Substitutions in a minibinder against bacterial thioredoxin

The target was bacterial thioredoxin, a small protein that reduces disulfide bonds. The site lay mostly on loops around its active-site tryptophan, with contributions from neighbouring helices and a strand.

Target sequence: MRDKVIHLSDGDFNTKVLESVKPVLVDFWAEWCGPCKVIAPILDEIAGEYADKLIIGKLNIDNNPETADKYSIRSIPTLGLFKDGELLSKQVGLLSKTELKEFLDKKI

Starting binder, 66 residues: DEARRLARELERAIEEADFKLFGERAMRMVEVAKRRDRRVARRLIENMTTYGVDFDETLRIAKELL

All structures and outcomes described here were predicted by a model, and none was measured. A script chose each substitution and applied it to the incumbent, meaning the best design so far.

The first design, p.Val53Ser, was predicted to bind worse than the starting binder. In the binder's loop between helices 3 and 4, valine had rested against target Trp32 and Cys33. Serine kept the backbone hydrogen bonds to target Ser75 and Ile76 but lost Cys33, suggesting that this nonpolar patch preferred a larger, hydrophobic side chain.

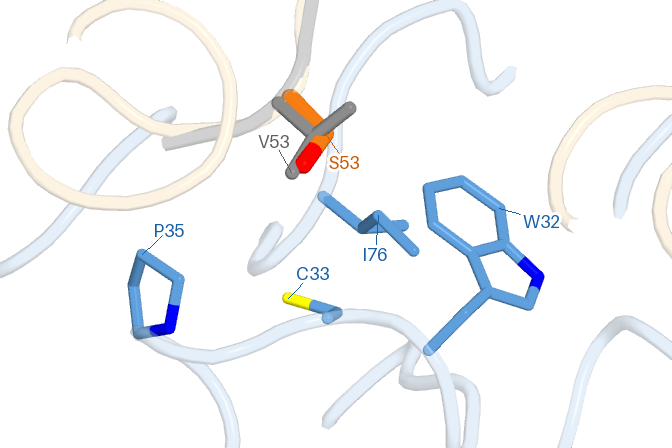
Binder p.Val53Ser, with the old side chain gray, the new one orange, and target Trp32, Cys33, Pro35 and Ile76 blue. These views use one predicted model apiece and draw its polar contacts as dashes; the text follows the consensus of the predictions, so the two can differ.

With p.Gly52Ala, predicted affinity increased, and this design became the incumbent. The loop position still made only light contact, now extending to target Val92 and Gly93. Neighbouring binder Tyr51 gained a hydrogen bond to the Val92 backbone and contact with Gly93. Alanine may have steadied the loop, since it allows fewer conformations than glycine.

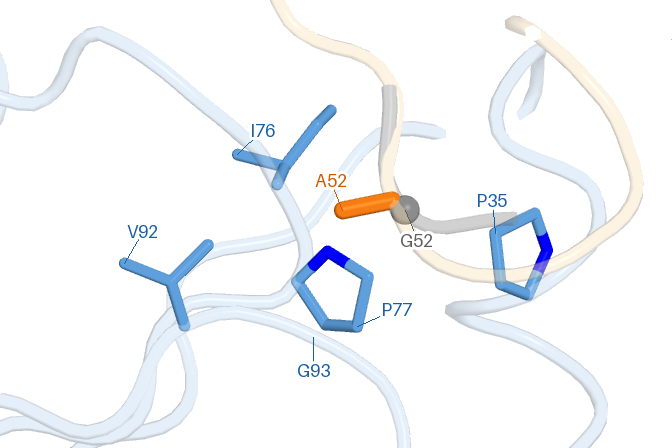
Binder p.Gly52Ala with target Pro35, Ile76, Pro77, Val92 and Gly93.

The modelled interface deteriorated sharply with p.Phe55Tyr in binder helix 4. Tyrosine kept phenylalanine's contact and backbone hydrogen bond with target Arg74 but lost Ser75 and Ile76, and binder Met48 lost its backbone bond to target Gly34. The added hydroxyl probably fitted poorly and shifted the binder.

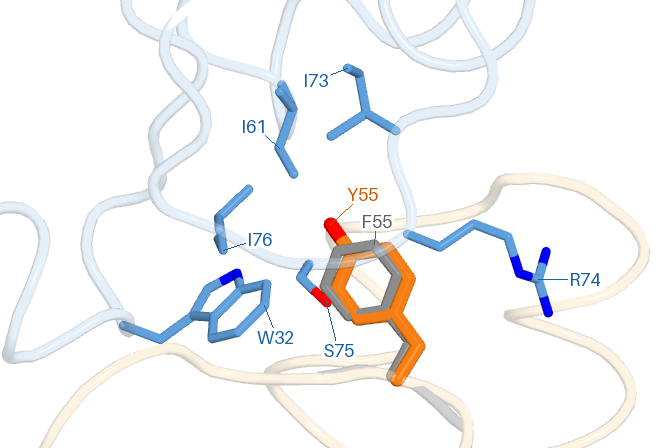
Binder p.Phe55Tyr among target Trp32, Ile61, Ile73, Arg74, Ser75 and Ile76.

Predicted affinity was essentially unchanged by p.Thr50Ser, and the incumbent stayed. Both residues merely brushed target Pro35 and Leu94 from the binder loop, so threonine's extra methyl group appeared to contribute little.

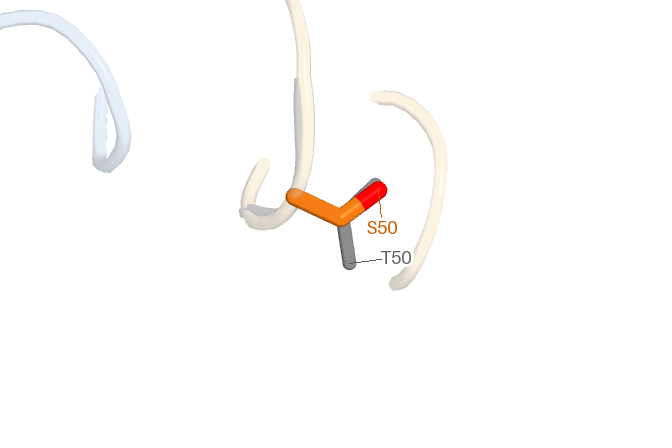
Binder p.Thr50Ser, with no target residue near enough to be drawn.

The p.Ala52Ile design was far inferior by the score. Where alanine had made glancing contacts, isoleucine pressed against target Ser75, Val92 and Gly93. Binder Val53 gained contact with target Pro35, but binder Tyr51 lost its hydrogen bond to Val92. There seemed to be room for a methyl group here, while a bulky branched chain displaced the loop.

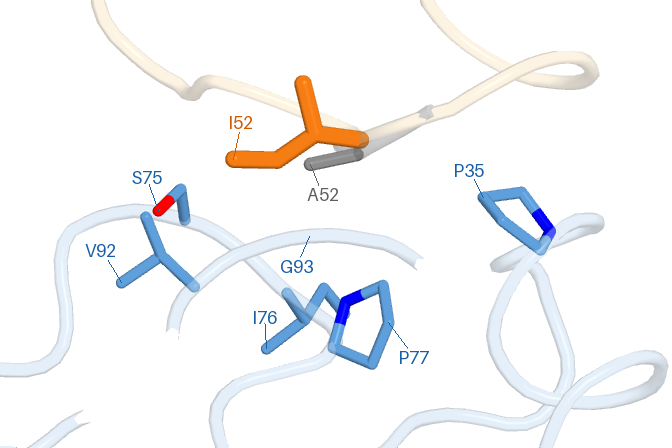
Binder p.Ala52Ile with target Pro35, Ser75, Ile76, Pro77, Val92 and Gly93.

In binder helix 2, p.Met27Arg left predicted binding about the same and was not kept. Arginine lay against target Trp32 as methionine had, presumably because its long side chain could cover the ring in a similar way.

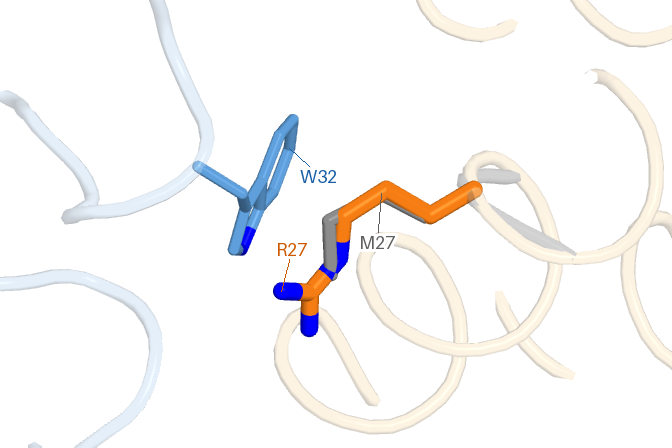
Binder p.Met27Arg beside target Trp32.

Predicted affinity decreased with p.Lys20Val, in the same helix. Both residues touched target Asp62 and made a backbone hydrogen bond to it, so the contacts did not explain the decline. Losing a positive charge near the aspartate, or valine's weaker tendency to form helices, could have contributed.

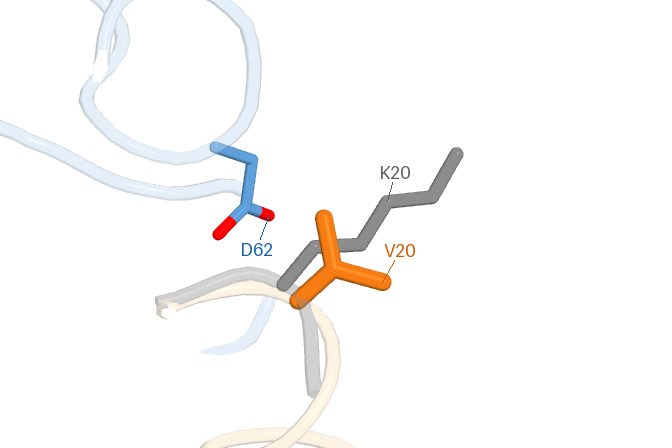
Binder p.Lys20Val beside target Asp62.

The loop substitution p.Tyr51Glu was about level with the incumbent by the score and was not adopted. Glutamate gave up the hydrogen bond to target Val92 and the contact with Gly93, while keeping the backbone bond to target Leu94. Tyrosine's side-chain contacts thus looked dispensable, which cast doubt on them as the explanation for the outcomes at binder position 52.

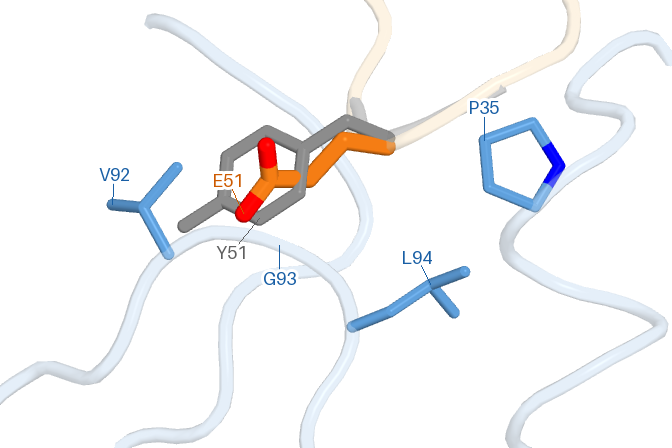
Binder p.Tyr51Glu with target Pro35, Val92, Gly93 and Leu94.

A design carrying p.Asp56Glu was predicted to bind about as well as the incumbent, which remained in place. Aspartate in binder helix 4 had formed a salt bridge with target Arg74, whereas the longer glutamate found no lasting partner. The bridge seemed to add little, as is common for ion pairs exposed to water.

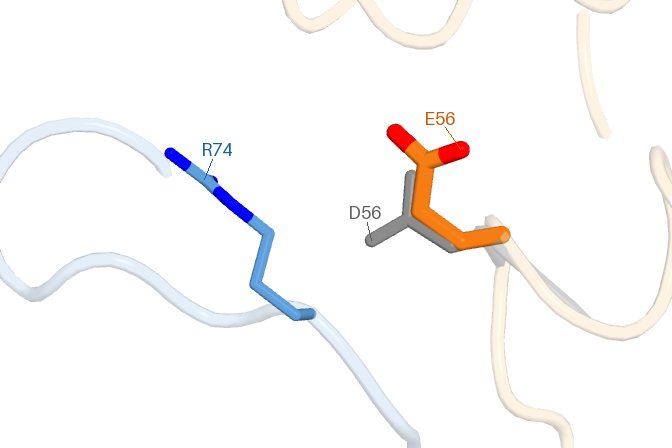
Binder p.Asp56Glu near target Arg74.

With p.Lys20Arg, predicted affinity held steady, and lysine was retained. Arginine preserved the interactions with target Asp62 and added a hydrogen bond to target Asn63, without evident benefit. Taken with the valine result, this suggested that a long, positive, helix-friendly residue suited the position.

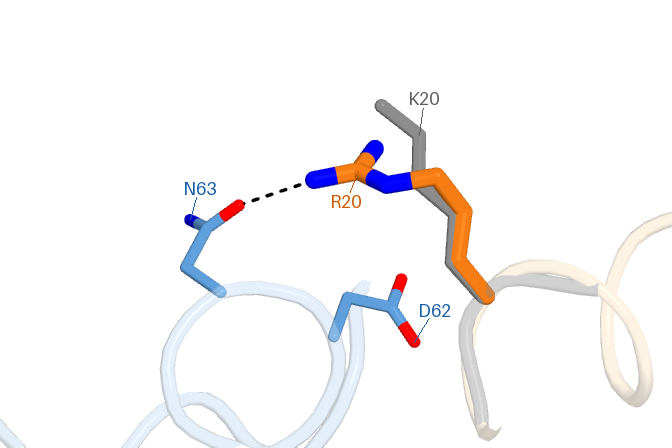
Binder p.Lys20Arg with target Asp62 and Asn63.

The design with p.Ala17Val, in the loop before binder helix 2, was predicted to bind worse. Alanine and valine both sat against target Asp69, leaving the cause unclear. Extra nonpolar bulk may have been awkward beside a charged side chain or within the turn.

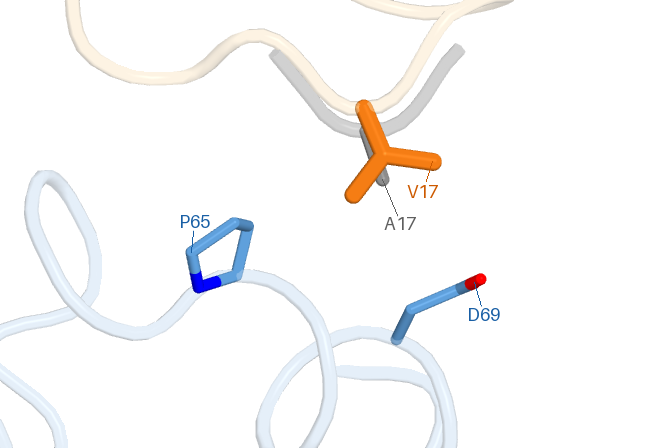
Binder p.Ala17Val with target Pro65 and Asp69.

The design with p.Thr58Gln was superior by the score and became the incumbent, carrying Ala52 with it. Neither threonine nor glutamine at this position in binder helix 4 made persistent contact with the target, so the contacts offered no explanation. Glutamine favors helices more than threonine does and may have stabilized the segment bearing binder Phe55.

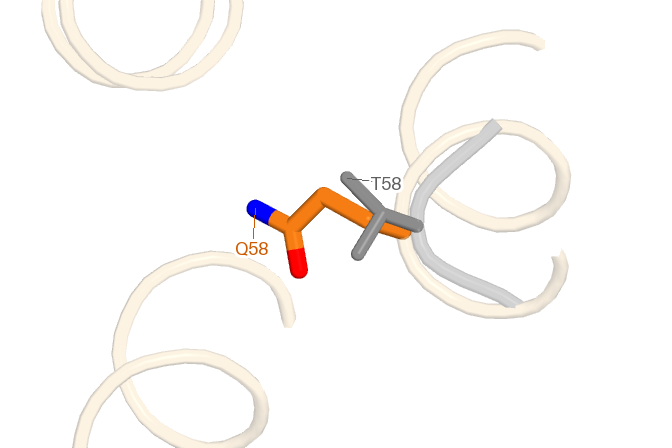
Binder p.Thr58Gln, with no target residue near enough to be drawn.

The modelled interface deteriorated with p.Tyr51Pro. Proline kept the backbone bond to target Leu94 but lost Val92 and Gly93. Elsewhere, binder Met48 and Val53 lost their hydrogen bonds to target Gly34 and Ser75, respectively, although Val53 reached target Pro35 and binder Asp54 bonded to Ser75. Since glutamate had been tolerated here, proline's constrained backbone was a likelier cause than the missing aromatic ring.

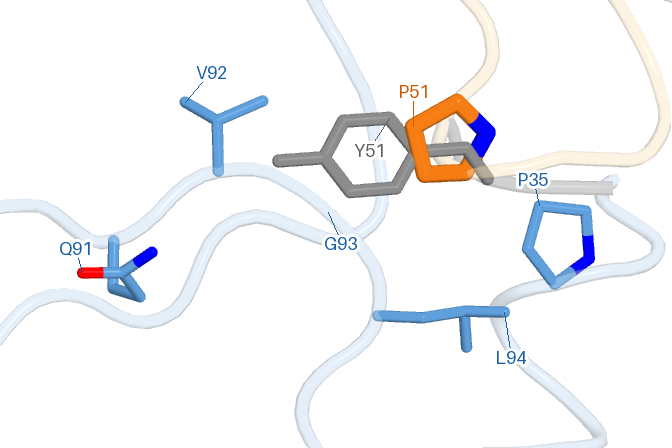
Binder p.Tyr51Pro with target Pro35, Gln91, Val92, Gly93 and Leu94.

A large decrease in predicted affinity followed p.Gly23Val in binder helix 2. Glycine had only grazed target Trp32, and now both valine and binder Met48 leaned on it. However, binder Met27 lost that ring, and the backbone bonds from binder Lys20 to target Asp62 and binder Met48 to target Gly34 disappeared. Valine probably acted as a wedge where glycine had let the helix approach closely.

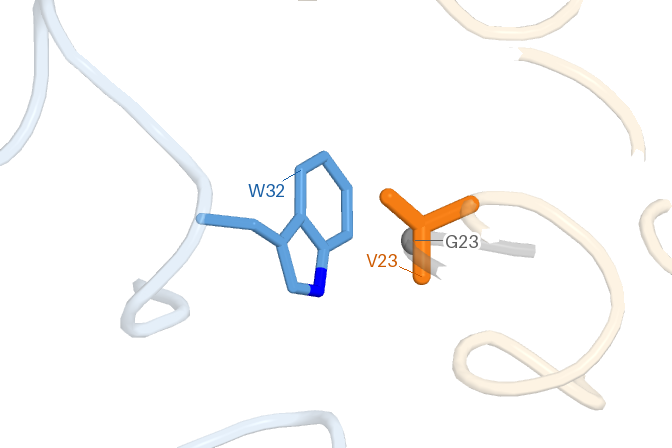
Binder p.Gly23Val beside target Trp32.

The substitution p.Asp56Gly made no appreciable difference to predicted binding and was not carried forward. Removing the side chain abolished the salt bridge with target Arg74, further evidence that the interface did not depend on this pairing.

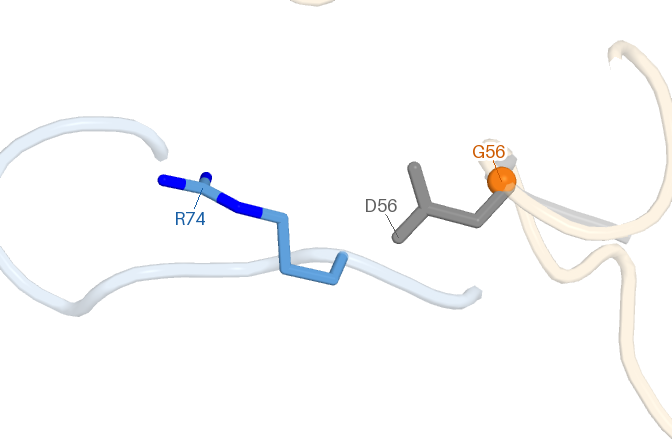
Binder p.Asp56Gly near target Arg74.

With p.Phe55Asn, the design was predicted to bind far worse. In the incumbent, phenylalanine nestled against target Trp32, Arg74, Ser75 and Ile76. The asparagine variant could not be placed reliably on the target, so its contacts were unknown. A small polar side chain apparently could not replace the ring as a hydrophobic anchor.

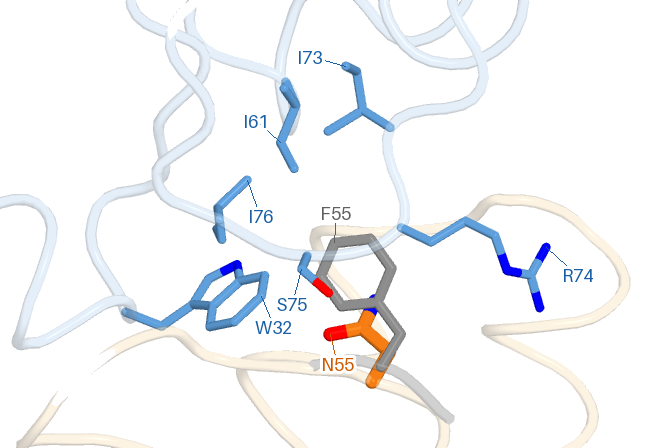
Binder p.Phe55Asn with target Trp32, Ile61, Ile73, Arg74, Ser75 and Ile76.

Predicted affinity stayed much the same with p.Phe19Tyr in binder helix 2, and the incumbent stood. The ring still covered target Ile61, Pro65 and Ala68, and tyrosine added hydrogen bonds to the backbone of target Ala68 and Asp69. These may only have repaid the cost of taking the hydroxyl out of water.

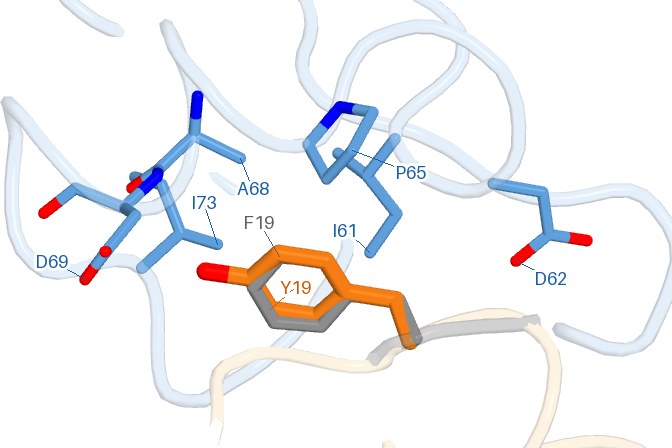
Binder p.Phe19Tyr among target Ile61, Asp62, Pro65, Ala68, Asp69 and Ile73.

The p.Phe22Trp design was inferior by the score. Either ring met target Trp32 from binder helix 2, but with tryptophan present, binder Phe55 lost contact with target Ser75. The larger ring may have nudged that anchor out of position.

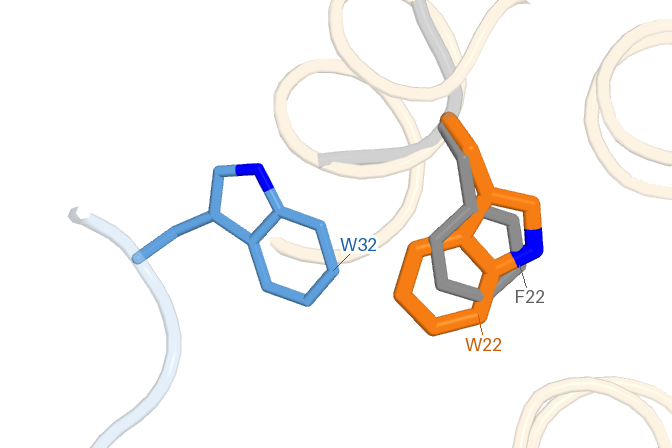
Binder p.Phe22Trp beside target Trp32.

Tried again on the incumbent containing Gln58, p.Asp56Glu left predicted affinity about unchanged and was not kept. The salt bridge to target Arg74 vanished as before, this time along with the backbone hydrogen bond from binder Val53 to target Ser75. Neither loss appeared costly in this setting.

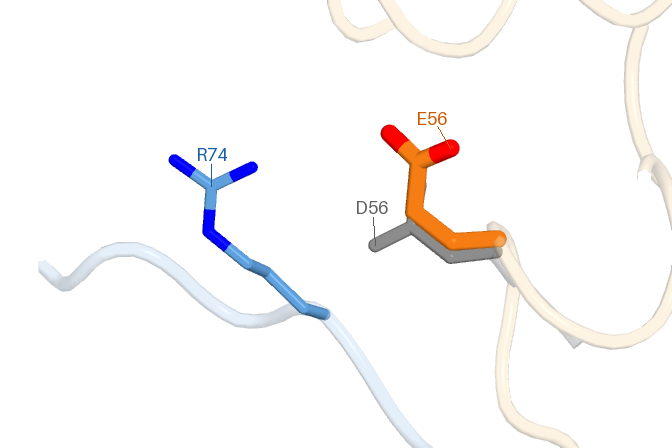
Binder p.Asp56Glu with target Arg74.

The best design overall was p.Gly52Ala + p.Thr58Gln. It was predicted to bind far better than the starting binder, and its interface was modelled with confidence.

Final sequence: DEARRLARELERAIEEADFKLFGERAMRMVEVAKRRDRRVARRLIENMTTYAVDFDEQLRIAKELL

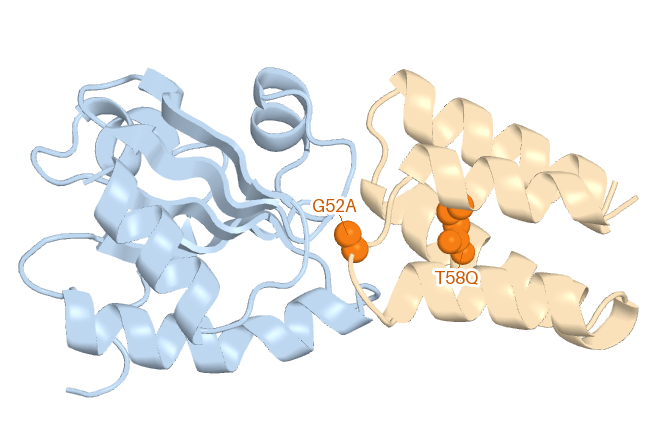
The final complex, with the target pale blue, the binder pale orange and the side chains that differ from the start as orange spheres.

The predictions favored a binder that surrounded target Trp32 with snugly fitting side chains and made backbone hydrogen bonds from binder positions 48, 51, 53 and 55 to target Gly34, Leu94, Ile76 and Arg74, respectively. On the binder, they preferred phenylalanine at 55 and 22, hydrophobic valine at 53, and small residues where space seemed tight: glycine at 23 and alanine at 17 and 52. Position 19 accepted phenylalanine or tyrosine, 20 a long positive side chain, and 27 methionine or arginine. Away from the contact surface, glutamine was favored over threonine at 58.

Binder positions 50, 51 and 56 were tolerant of the substitutions tried, apart from proline at 51. The predictions weighed most heavily against branched bulk at 23 or 52 and against a hydroxylated ring or small polar residue at 55. Overall, they favored close shape fit and an undisturbed backbone over additional side-chain hydrogen bonds or salt bridges.